# Mutating a nanobody against a GatB/YqeY domain protein

The target was a bacterial GatB/YqeY domain-containing protein. Its site was a mostly helical surface, mixing hydrophobic and acidic side chains beside a loop.

Target sequence: MARGSQIEADLKAALKRRDDLTVSCLRMARAALAGKAKDLRRPLEEQEEIQVLKGLAKQRKEAAEQFQAGGRPELAQRELSELAIIEGYLPAQMGQAELESVLDQVFAELRPQGPKDMGNVMKAVMARLAGAADGKLVNQLVRQRMQAS

Starting nanobody: EVQLVESGGGVVQPGGSLRLSCAASGFTFRYALMYWYRQAAGIERELIASIAGGDFTLYVDSVKGRFTISRDNSENTMYLQMNSLRAEDTGLYYCAKPRRPGSYGDYDSSDNDYWGQGTLVTVSS

Structure prediction before any mutation:
């Protein structure tokens, strides 16, 4: 059951309560998901939905920074509201302590011996996280653990 | 019901530090868009910091580099760490949750913003 279906249900509810900001945001998200599915000529998989939504979230963060820097905090505030809506459809983001626990589990299971095992470790970690953590942060922490062992 | 309770205000000398807390209940705290505002006497409340999503933060220029907004999802508590305090930082500090938060899982159908009662910060020599 795709995040697209949840977005459709929530869009109907937002229309009913006349929540214009949520309606506008969810229409944008729906359009982005539909556009990606059209490009691929098939329904999206869960990871593909997550990547589309993360892209929208990144755009909101960048716009909020631009509006803040340009002295338009009211427009930054709108971007932050949209960010919060979009993030509600992403897996819960792990804190670093939770991420470290996942890394401990993977390292105990795979027992990597050096840098050549980096790809296998990353694959296993990212599979367990299902998008709950930033891939760049994960890579950094895995590299640190590979060096310490 | 949504409740926000600020604490941690007090009297401090210029250059000092304080940490404000906002205990939250009645909604899903993770990812929620939340704010710190302050109000000096005779002035409208002003937004000073925001936190949204997975810990994305913004600050107005007057506090950037001195104040840090954060949250602890396990305690449903937002914080404002205030360093290098100045006389112009004196005021009543409020945490707030907008009436139409974008966060998944906790609908806020109220037409009103939710505010705490405020906690007073006095910076004086």
């Amino acid at each position: 059951m795709a995040r697209g279906s949840q977005i459709e249900a929530d869009l109907k509810a937002a229309l009913k309560r006349r929540d214009d900001l949520t309606v506008s945001c969810l229409r944008m998200a729906r359009a982005a998901l539909a556009g990606k599915a059209k490009d691929l000529r098939r329904p999206l998989e869960e990871q593909e939905e997550i990547q589309v939504l993360k892209g929208l979230a990144k755009q909101r963060k960048e716009a909020a920074e631009q509006f803040q820097a340009g002295g338009r905090p009211e427009l930054a505030q709108r971007e932050l509201s949209e960010l919060a809506i979009i993030e509600g459809y992403l897996p819960a983001q792990m804190g670093q302590a939770e991420l470290e626990s996942v890394l401990d589990q993977v390292f105990a299971e795979l027992r990597p011996q050096g840098p050549k095992d980096m790809g296998n470790v990353m694959k296993a970690v990212m599979a367990r996280l299902a998008g709950a953590a930033d891939g760049k942060l994960v890579n950094q922490l895995v590299r640190q653990r590979m060096q310490a062992s | 019901e949504v409740q926000l309770v600020e604490s941690g205000g007090g009297v401090v000398q210029p250059g000092g530090s304080l940490r404000l807390s906002c205990a939250a209940s009645g909604f899903t705290f993770r990812y929620a868009l939340m704010y710190w505002y302050r109000q000096a006497a005779g002035i409208e409340r002003e937004l000073i910091a925001s936190i949204a999503g997975g810990d994305f933060t913004l600050y107005v220029d007057s506090v950037k580099g001195r104040f840090t907004i954060s949250r602890d999802n396990s305690e449903n508590t937002m914080y404002l760490q205030m360093n290098s305090l100045r006389a112009e930082d004196t005021g009543l500090y409020y945490c707030a949750k907008p009436r139409r938060p974008g966060s998944y899982g906790d609908y806020d159908s109220s037409d009103n913003d939710y505010w705490g009662q405020g906690t007073l910060v006095t910076v004086s020599s």

Residues are numbered sequentially along each chain, not by an antibody scheme. All structures and outcomes came from computation, and none was measured. Each trial mutated the best binder so far, called the parent sequence.

## Trial 1: G54→A

Binder G54, in CDR2, only grazed target E87. G54→A was worth a look, because it improved predicted binding. The alanine rested against target Q93, suggesting that its methyl group filled space glycine had left empty. The mutation was carried forward.

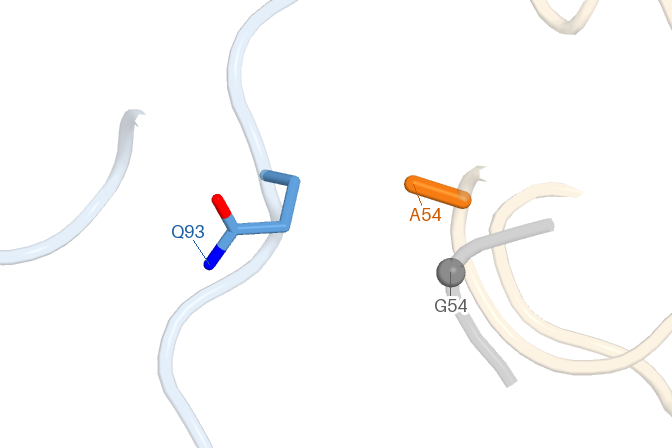
G54→A beside target Q93, with the old side chain gray, the new one orange and the target blue. These views use one predicted model apiece and draw its polar contacts as dashes; the discussion ignores those that don't recur across predictions.

## Trial 2: L33→I, Y59→W, G102→F

In CDR1, L33 lay against target L80 and S81. The backbone of CDR2's Y59 hydrogen-bonded to target Q68, and CDR3's G102 brushed target R17. The mutant complex was predicted to be far looser than with the parent sequence. No reliable pose emerged, so contacts could not explain the loss.

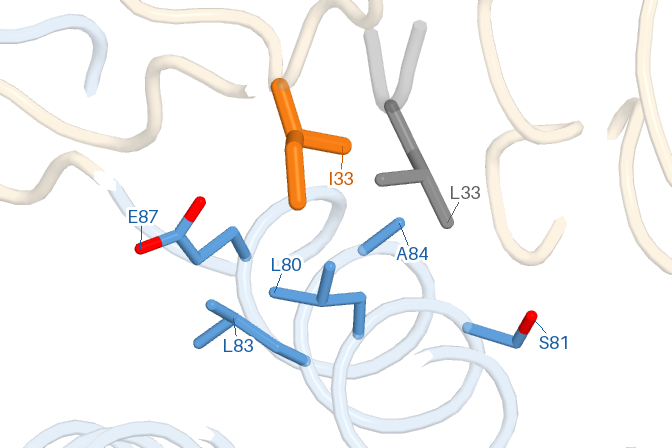
L33→I with target L80, S81, L83, A84 and E87.

## Trial 3: L58→R, Y59→P, R100→L

In CDR2, L58 sat among target A64, E65, Q68 and L80, and Y59 bonded to target Q68. CDR3's R100 grazed target A84. These mutations were expected to lower affinity sharply. The variant could not be placed reliably. A charged arginine may fit poorly in leucine's partly hydrophobic niche, but it was not tested alone.

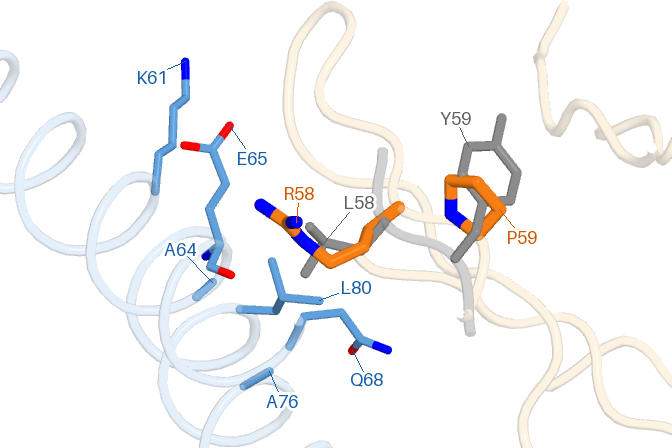
L58→R and Y59→P laid onto the parent pose, near target A64, E65, Q68 and L80.

## Trial 4: A54→E, S103→G, D106→P, D113→L

Binder A54 touched target Q93, while the three CDR3 residues had no stable contact. With these mutations included, the binder was predicted to underperform the parent sequence. The pose moved, and E54 scarcely reached target Q93. G103 brushed target L21 and S81, P106 brushed target R78, and L113 stayed free. Binder G102 gained a backbone hydrogen bond to target S81, apparently too little to compensate.

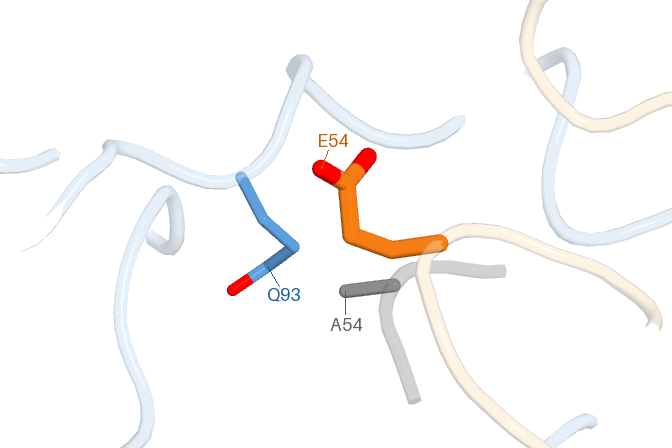
A54→E beside target Q93.

## Trial 5: A54→E

Here only the alanine resting on target Q93 changed. In models of the complex, the A54→E variant was predicted to bind less favorably than the parent sequence. Glutamate again made only glancing contact with target Q93. Lost packing, and perhaps repulsion from nearby target E87, offered a plausible explanation.

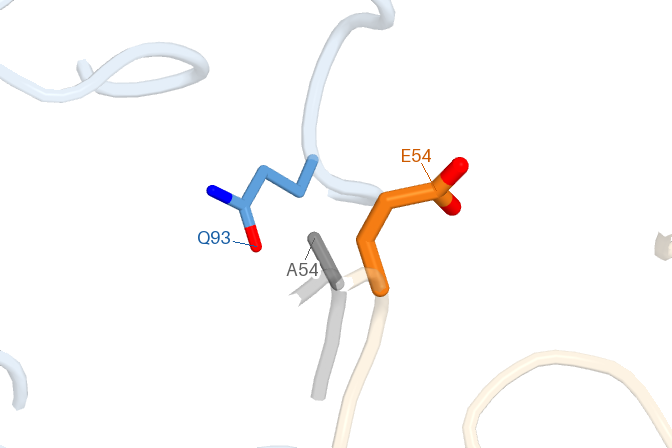
The single mutation A54→E with target Q93.

## Trial 6: P101→G, S103→P, Y104→F, S110→G

Of these CDR3 residues, P101 lightly touched target D19 and T22, and the rest had no lasting partner. The mutations yielded a binder predicted to be roughly equivalent to the parent sequence, which was retained.

F104 settled against target G88, G101 grazed target A84, and P103 grazed target A84, I85 and G88. Binder R100 gained a salt bridge to target D19, and binder A54 a backbone hydrogen bond to target E87. Why these additions brought no benefit was unclear.

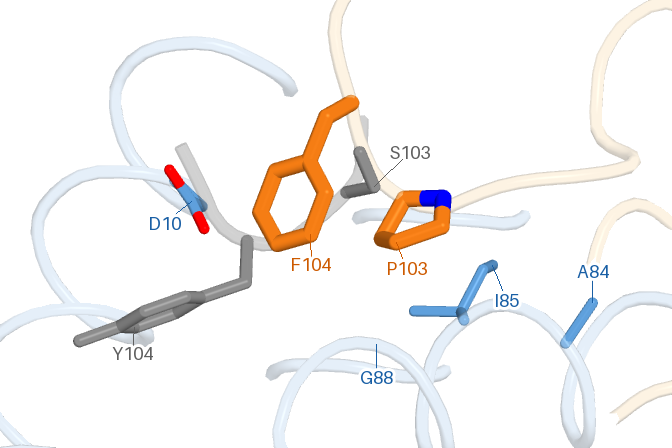
Y104→F and S103→P near target D10, A84, I85 and G88, with the old binder laid onto the new pose.

## Trial 7: Y59→P

Binder Y59 held target Q68 through a backbone hydrogen bond. Y59→P merited a look, because it left predicted binding about the same. Proline preserved the bond, though binder L58 lost its packing against target L80. The tyrosine ring therefore seemed dispensable. The mutation was not adopted here.

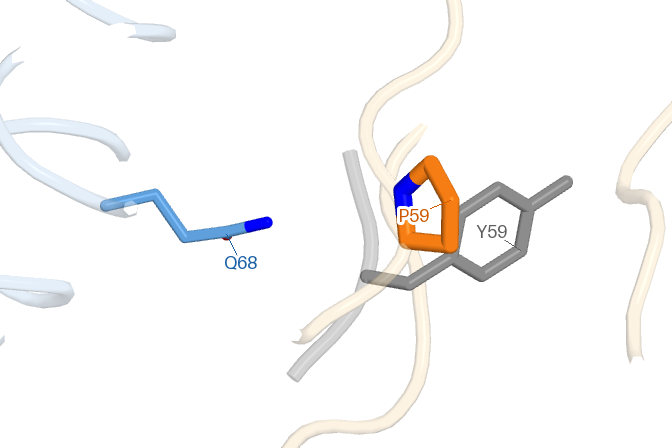
Y59→P beside target Q68.

## Trial 8: G53→I

The backbone of G53, in CDR2, hydrogen-bonded to target E87. The complex bearing G53→I was computed to be much looser than with the parent sequence. It had no dependable pose. A bulky, branched side chain probably could not fit where the backbone approached the target so closely.

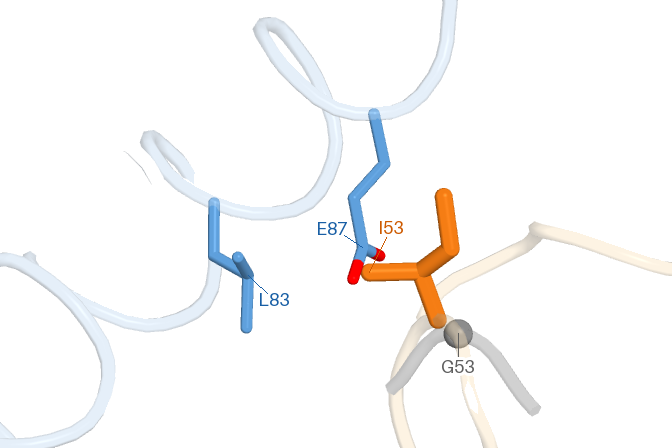
G53→I laid onto the parent pose, near target L83 and E87.

## Trial 9: S110→R

S110, in CDR3, had no regular target partner. S110→R was expected to leave affinity essentially intact, and was not kept. Arginine found no partner either, suggesting a position outside the interface. Elsewhere, binder N73 gained a hydrogen bond to target E98, while binder R100 approached the similarly charged target R17.

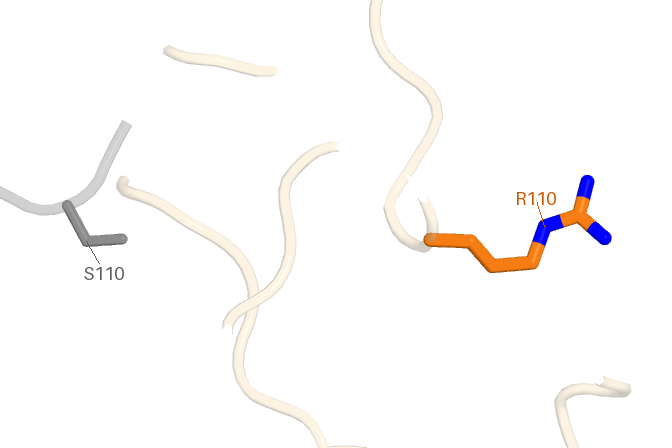
S110→R with the old binder laid onto the new pose and no target residue close enough to draw.

## Trial 10: A52→S, A54→H, D106→L

In CDR2, A52 skimmed target L80, L83 and E87, and A54 touched target Q93. CDR3's D106 made no stable contact. With all three mutations, the binder was predicted to outbind the parent sequence by a wide margin, and they were carried forward.

S52 hydrogen-bonded to target E87. H54 bonded to that glutamate through its backbone and lay against target E87, L90 and Q93. L106 remained unengaged. Better polar pairing and fuller packing around target E87 plausibly helped, although no mutation was isolated.

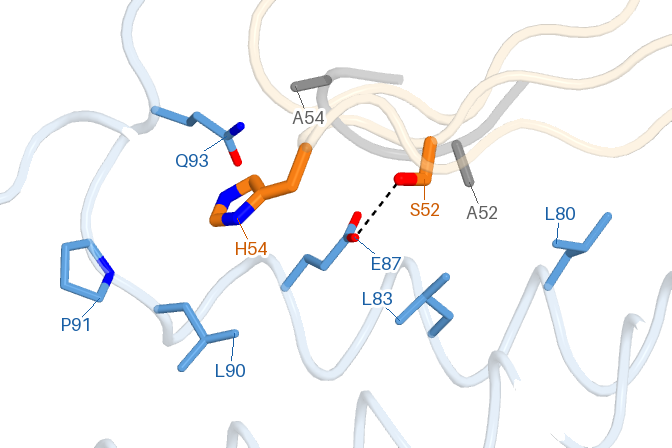
A54→H and A52→S with target L80, L83, E87, L90, P91 and Q93.

## Trial 11: F56→D, R100→W, G102→F, S103→N

CDR2's F56 nestled among target K61, E65, L80 and L83. In CDR3, G102 brushed target D19 and T22, while R100 and S103 lacked lasting contacts. This variant was predicted to bind far less favorably than the parent sequence. Its pose was unresolved. Replacing an aromatic ring with an acid beside two leucines and a glutamate was one likely cost.

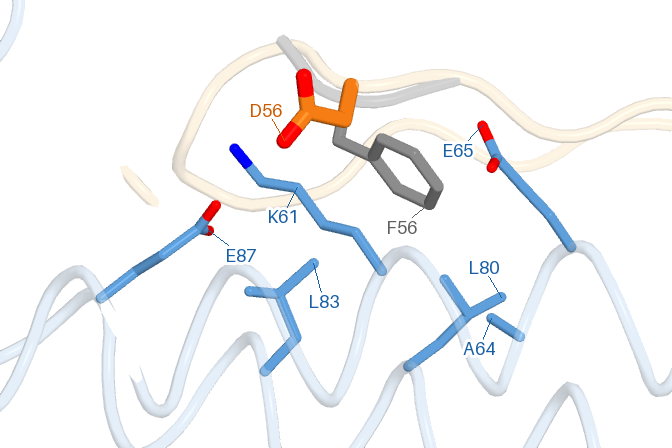
F56→D laid onto the parent pose, near target K61, E65, L80 and L83.

## Trial 12: H54→N, F56→Y, P101→S

Binder H54 contacted target E87, L90 and Q93, and F56 lay against target K61, E65, L80 and L83. The backbone of binder P101 hydrogen-bonded to target T22. The mutations yielded a much looser predicted binder.

In a shifted pose, N54 kept target E87 but lost L90 and Q93, and S101 merely grazed target A84. Y56 retained its neighbors and added a hydrogen bond to target E65, which apparently could not offset the losses.

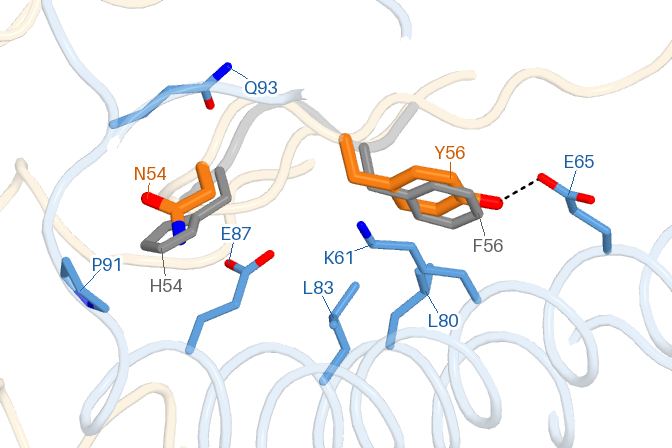
F56→Y and H54→N with target K61, E65, L80, L83, E87 and Q93.

## Trial 13: Y59→P, S103→N, G105→H, Y107→W

Binder Y59 by now only brushed target Q68, and the three CDR3 residues had no stable contacts. The combination deserved a look, because it improved predicted binding, and it became the parent sequence.

The pose shifted, and P59 made a backbone hydrogen bond to target Q68. N103 lay against target I85 and Y89, bonding to the former's backbone. H105 met target Q6, D10 and Y89, hydrogen-bonding to D10 through both backbone and side chain. W107 stayed free. Binder Y104 gained target A13, A14 and R17, while binder Y31 lost target A92. CDR3 seemed to have formed a second anchor, though credit belonged to the set.

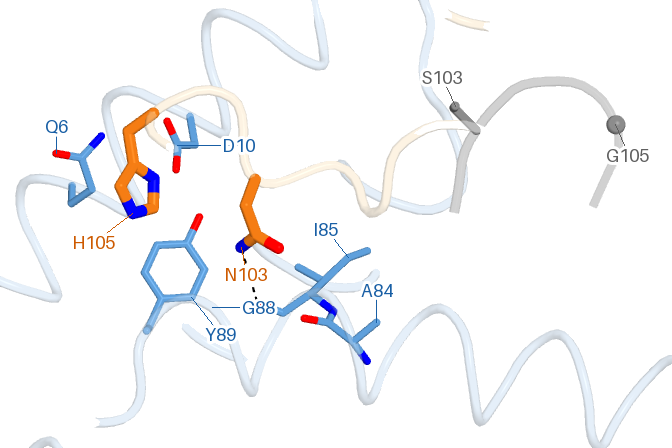
S103→N and G105→H near target Q6, D10, I85 and Y89, with the old binder laid onto the new pose.

## Trial 14: S50→E, S52→F, F56→T

Within CDR2, S50 grazed target L80, S52 touched target L83 and bonded to E87, and F56 covered target K61, E65, L80 and L83. The mutant complex was predicted to be far looser than with the parent sequence. No trustworthy pose was found. Removing both the hydroxyl at 52 and the ring at 56 may have dismantled the CDR2 anchor.

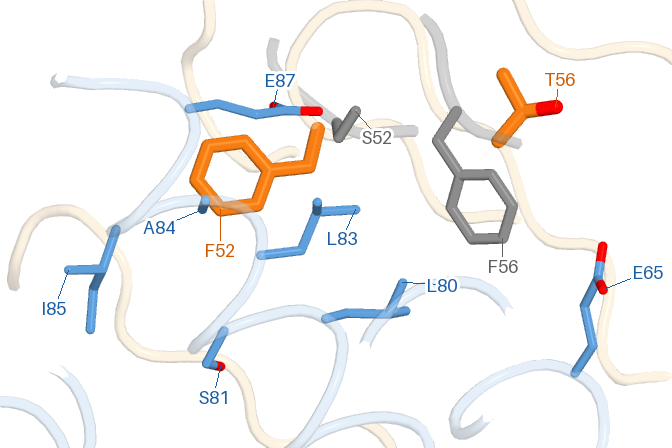
S52→F and F56→T laid onto the parent pose, near target E65, L80, L83 and E87.

## Trial 15: H54→R, F56→W, Y104→V, L106→N

Binder H54 touched target E87, L90 and Q93, and F56 occupied its patch around target L80 and L83. Binder Y104 spanned target D10, A13, A14 and R17 and bonded to D19, while L106 touched target G88. The mutations were expected to lower affinity.

R54 and W56 kept the old contacts, and R54 added hydrogen bonds to target Q93 and the P91 backbone. However, V104 reached only target D10 and I85, and N106 disengaged. Binder N103 lost its bond to target I85, and H105 its packing on target Y89. The CDR3 losses probably outweighed any gains.

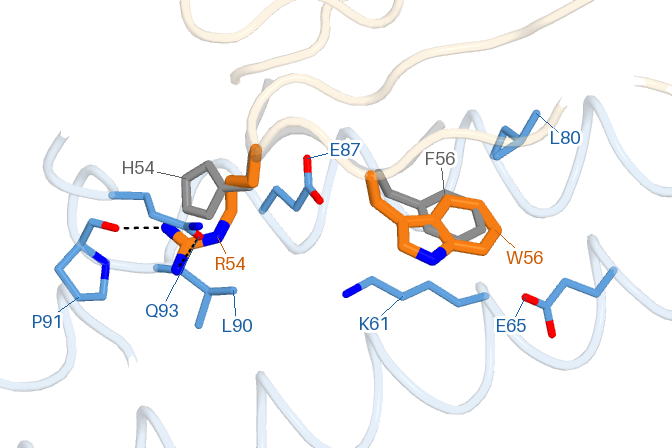
H54→R and F56→W with target K61, E65, L80, E87, L90, P91 and Q93.

## Trial 16: L33→V, S50→G, G53→A

Binder L33 pressed against target L80, S50 grazed it, and G53 bonded to target E87. With these mutations present, the binder was predicted to fall short of the parent sequence.

The shorter V33 only brushed target A84, and binder Y35 moved onto target L80. G50 and A53 preserved the earlier contacts. In CDR3, N103 again lost its bond to target I85 and H105 its contact with target Y89, hinting that small packing changes could unsettle that loop.

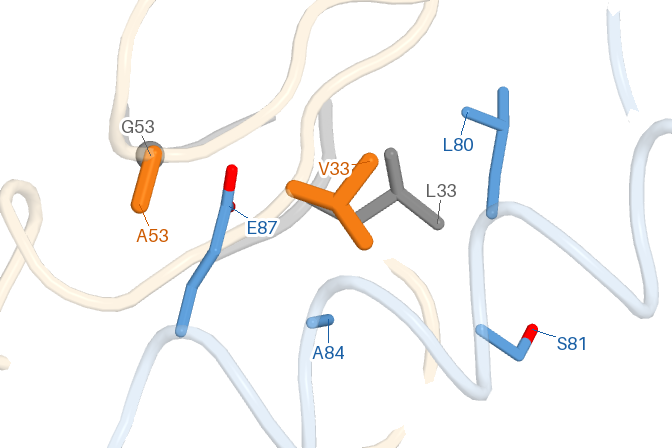
L33→V and G53→A with target L80, S81, A84 and E87.

## Trial 17: H54→D, P59→Y, N103→G, H105→G

Binder H54 contacted target E87, L90 and Q93, and P59 bonded to target Q68. N103 engaged target I85 and Y89, and H105 target Q6, D10 and Y89. In the modelled complex, the variant was predicted to bind far less favorably than the parent sequence.

The pose moved, with D54 placing negative charge beside target E87. Y59 and G103 made only faint contacts, G105 had no stable one, and binder Y104 lost target A13 and A14. Repulsion and a loosened CDR3 probably both contributed.

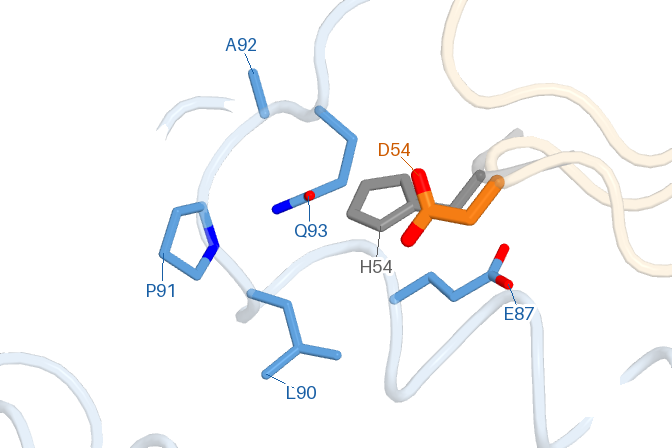
H54→D with target E87, L90, P91, A92 and Q93.

## The resulting design

The best design came from trial 13 and carried A52→S, G54→H (by way of alanine), Y59→P, S103→N, G105→H, D106→L and Y107→W. It was predicted to bind far better than the start, with a confidently modelled interface.

Final sequence: EVQLVESGGGVVQPGGSLRLSCAASGFTFRYALMYWYRQAAGIERELIASISGHDFTLPVDSVKGRFTISRDNSENTMYLQMNSLRAEDTGLYYCAKPRRPGNYHLWDSSDNDYWGQGTLVTVSS

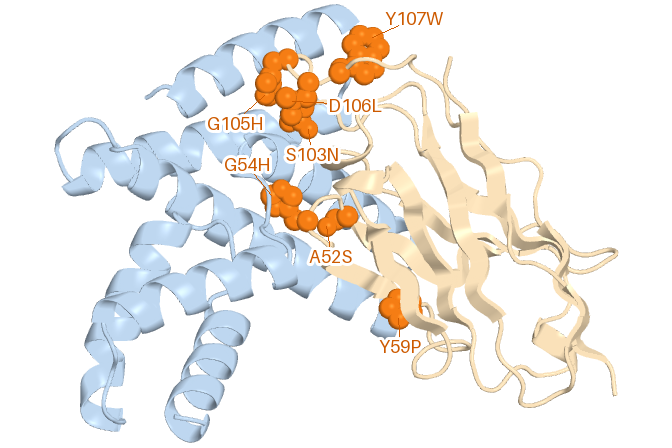
The whole final complex, with the target pale blue, the binder pale orange and side chains that differ from the start as orange spheres.

## What this target wants from a binder

The predictions favored a CDR2 fitted around target E87: a small hydrogen-bond donor at binder position 52, glycine at 53, and histidine at 54 reaching target L90 and Q93. Hydrophobic binder residues L33, F56 and L58 covered the patch around target L80. Position 59 met target Q68 through its backbone and accepted tyrosine or proline.

In CDR3, they favored a polar N103 by target I85, an aromatic Y104 across target A13, A14 and R17, and a hydrogen-bonding H105 at target D10, although this evidence came from combined mutations.

They disfavored an acid at binder position 54 and bulk at 53, each tested alone. Combinations that removed the ring at 56, put charge at 58, replaced L33 or stripped the CDR3 anchor also fared poorly. Extra hydrogen bonds did not rescue predicted binding when established packing was lost at position 54 or 104.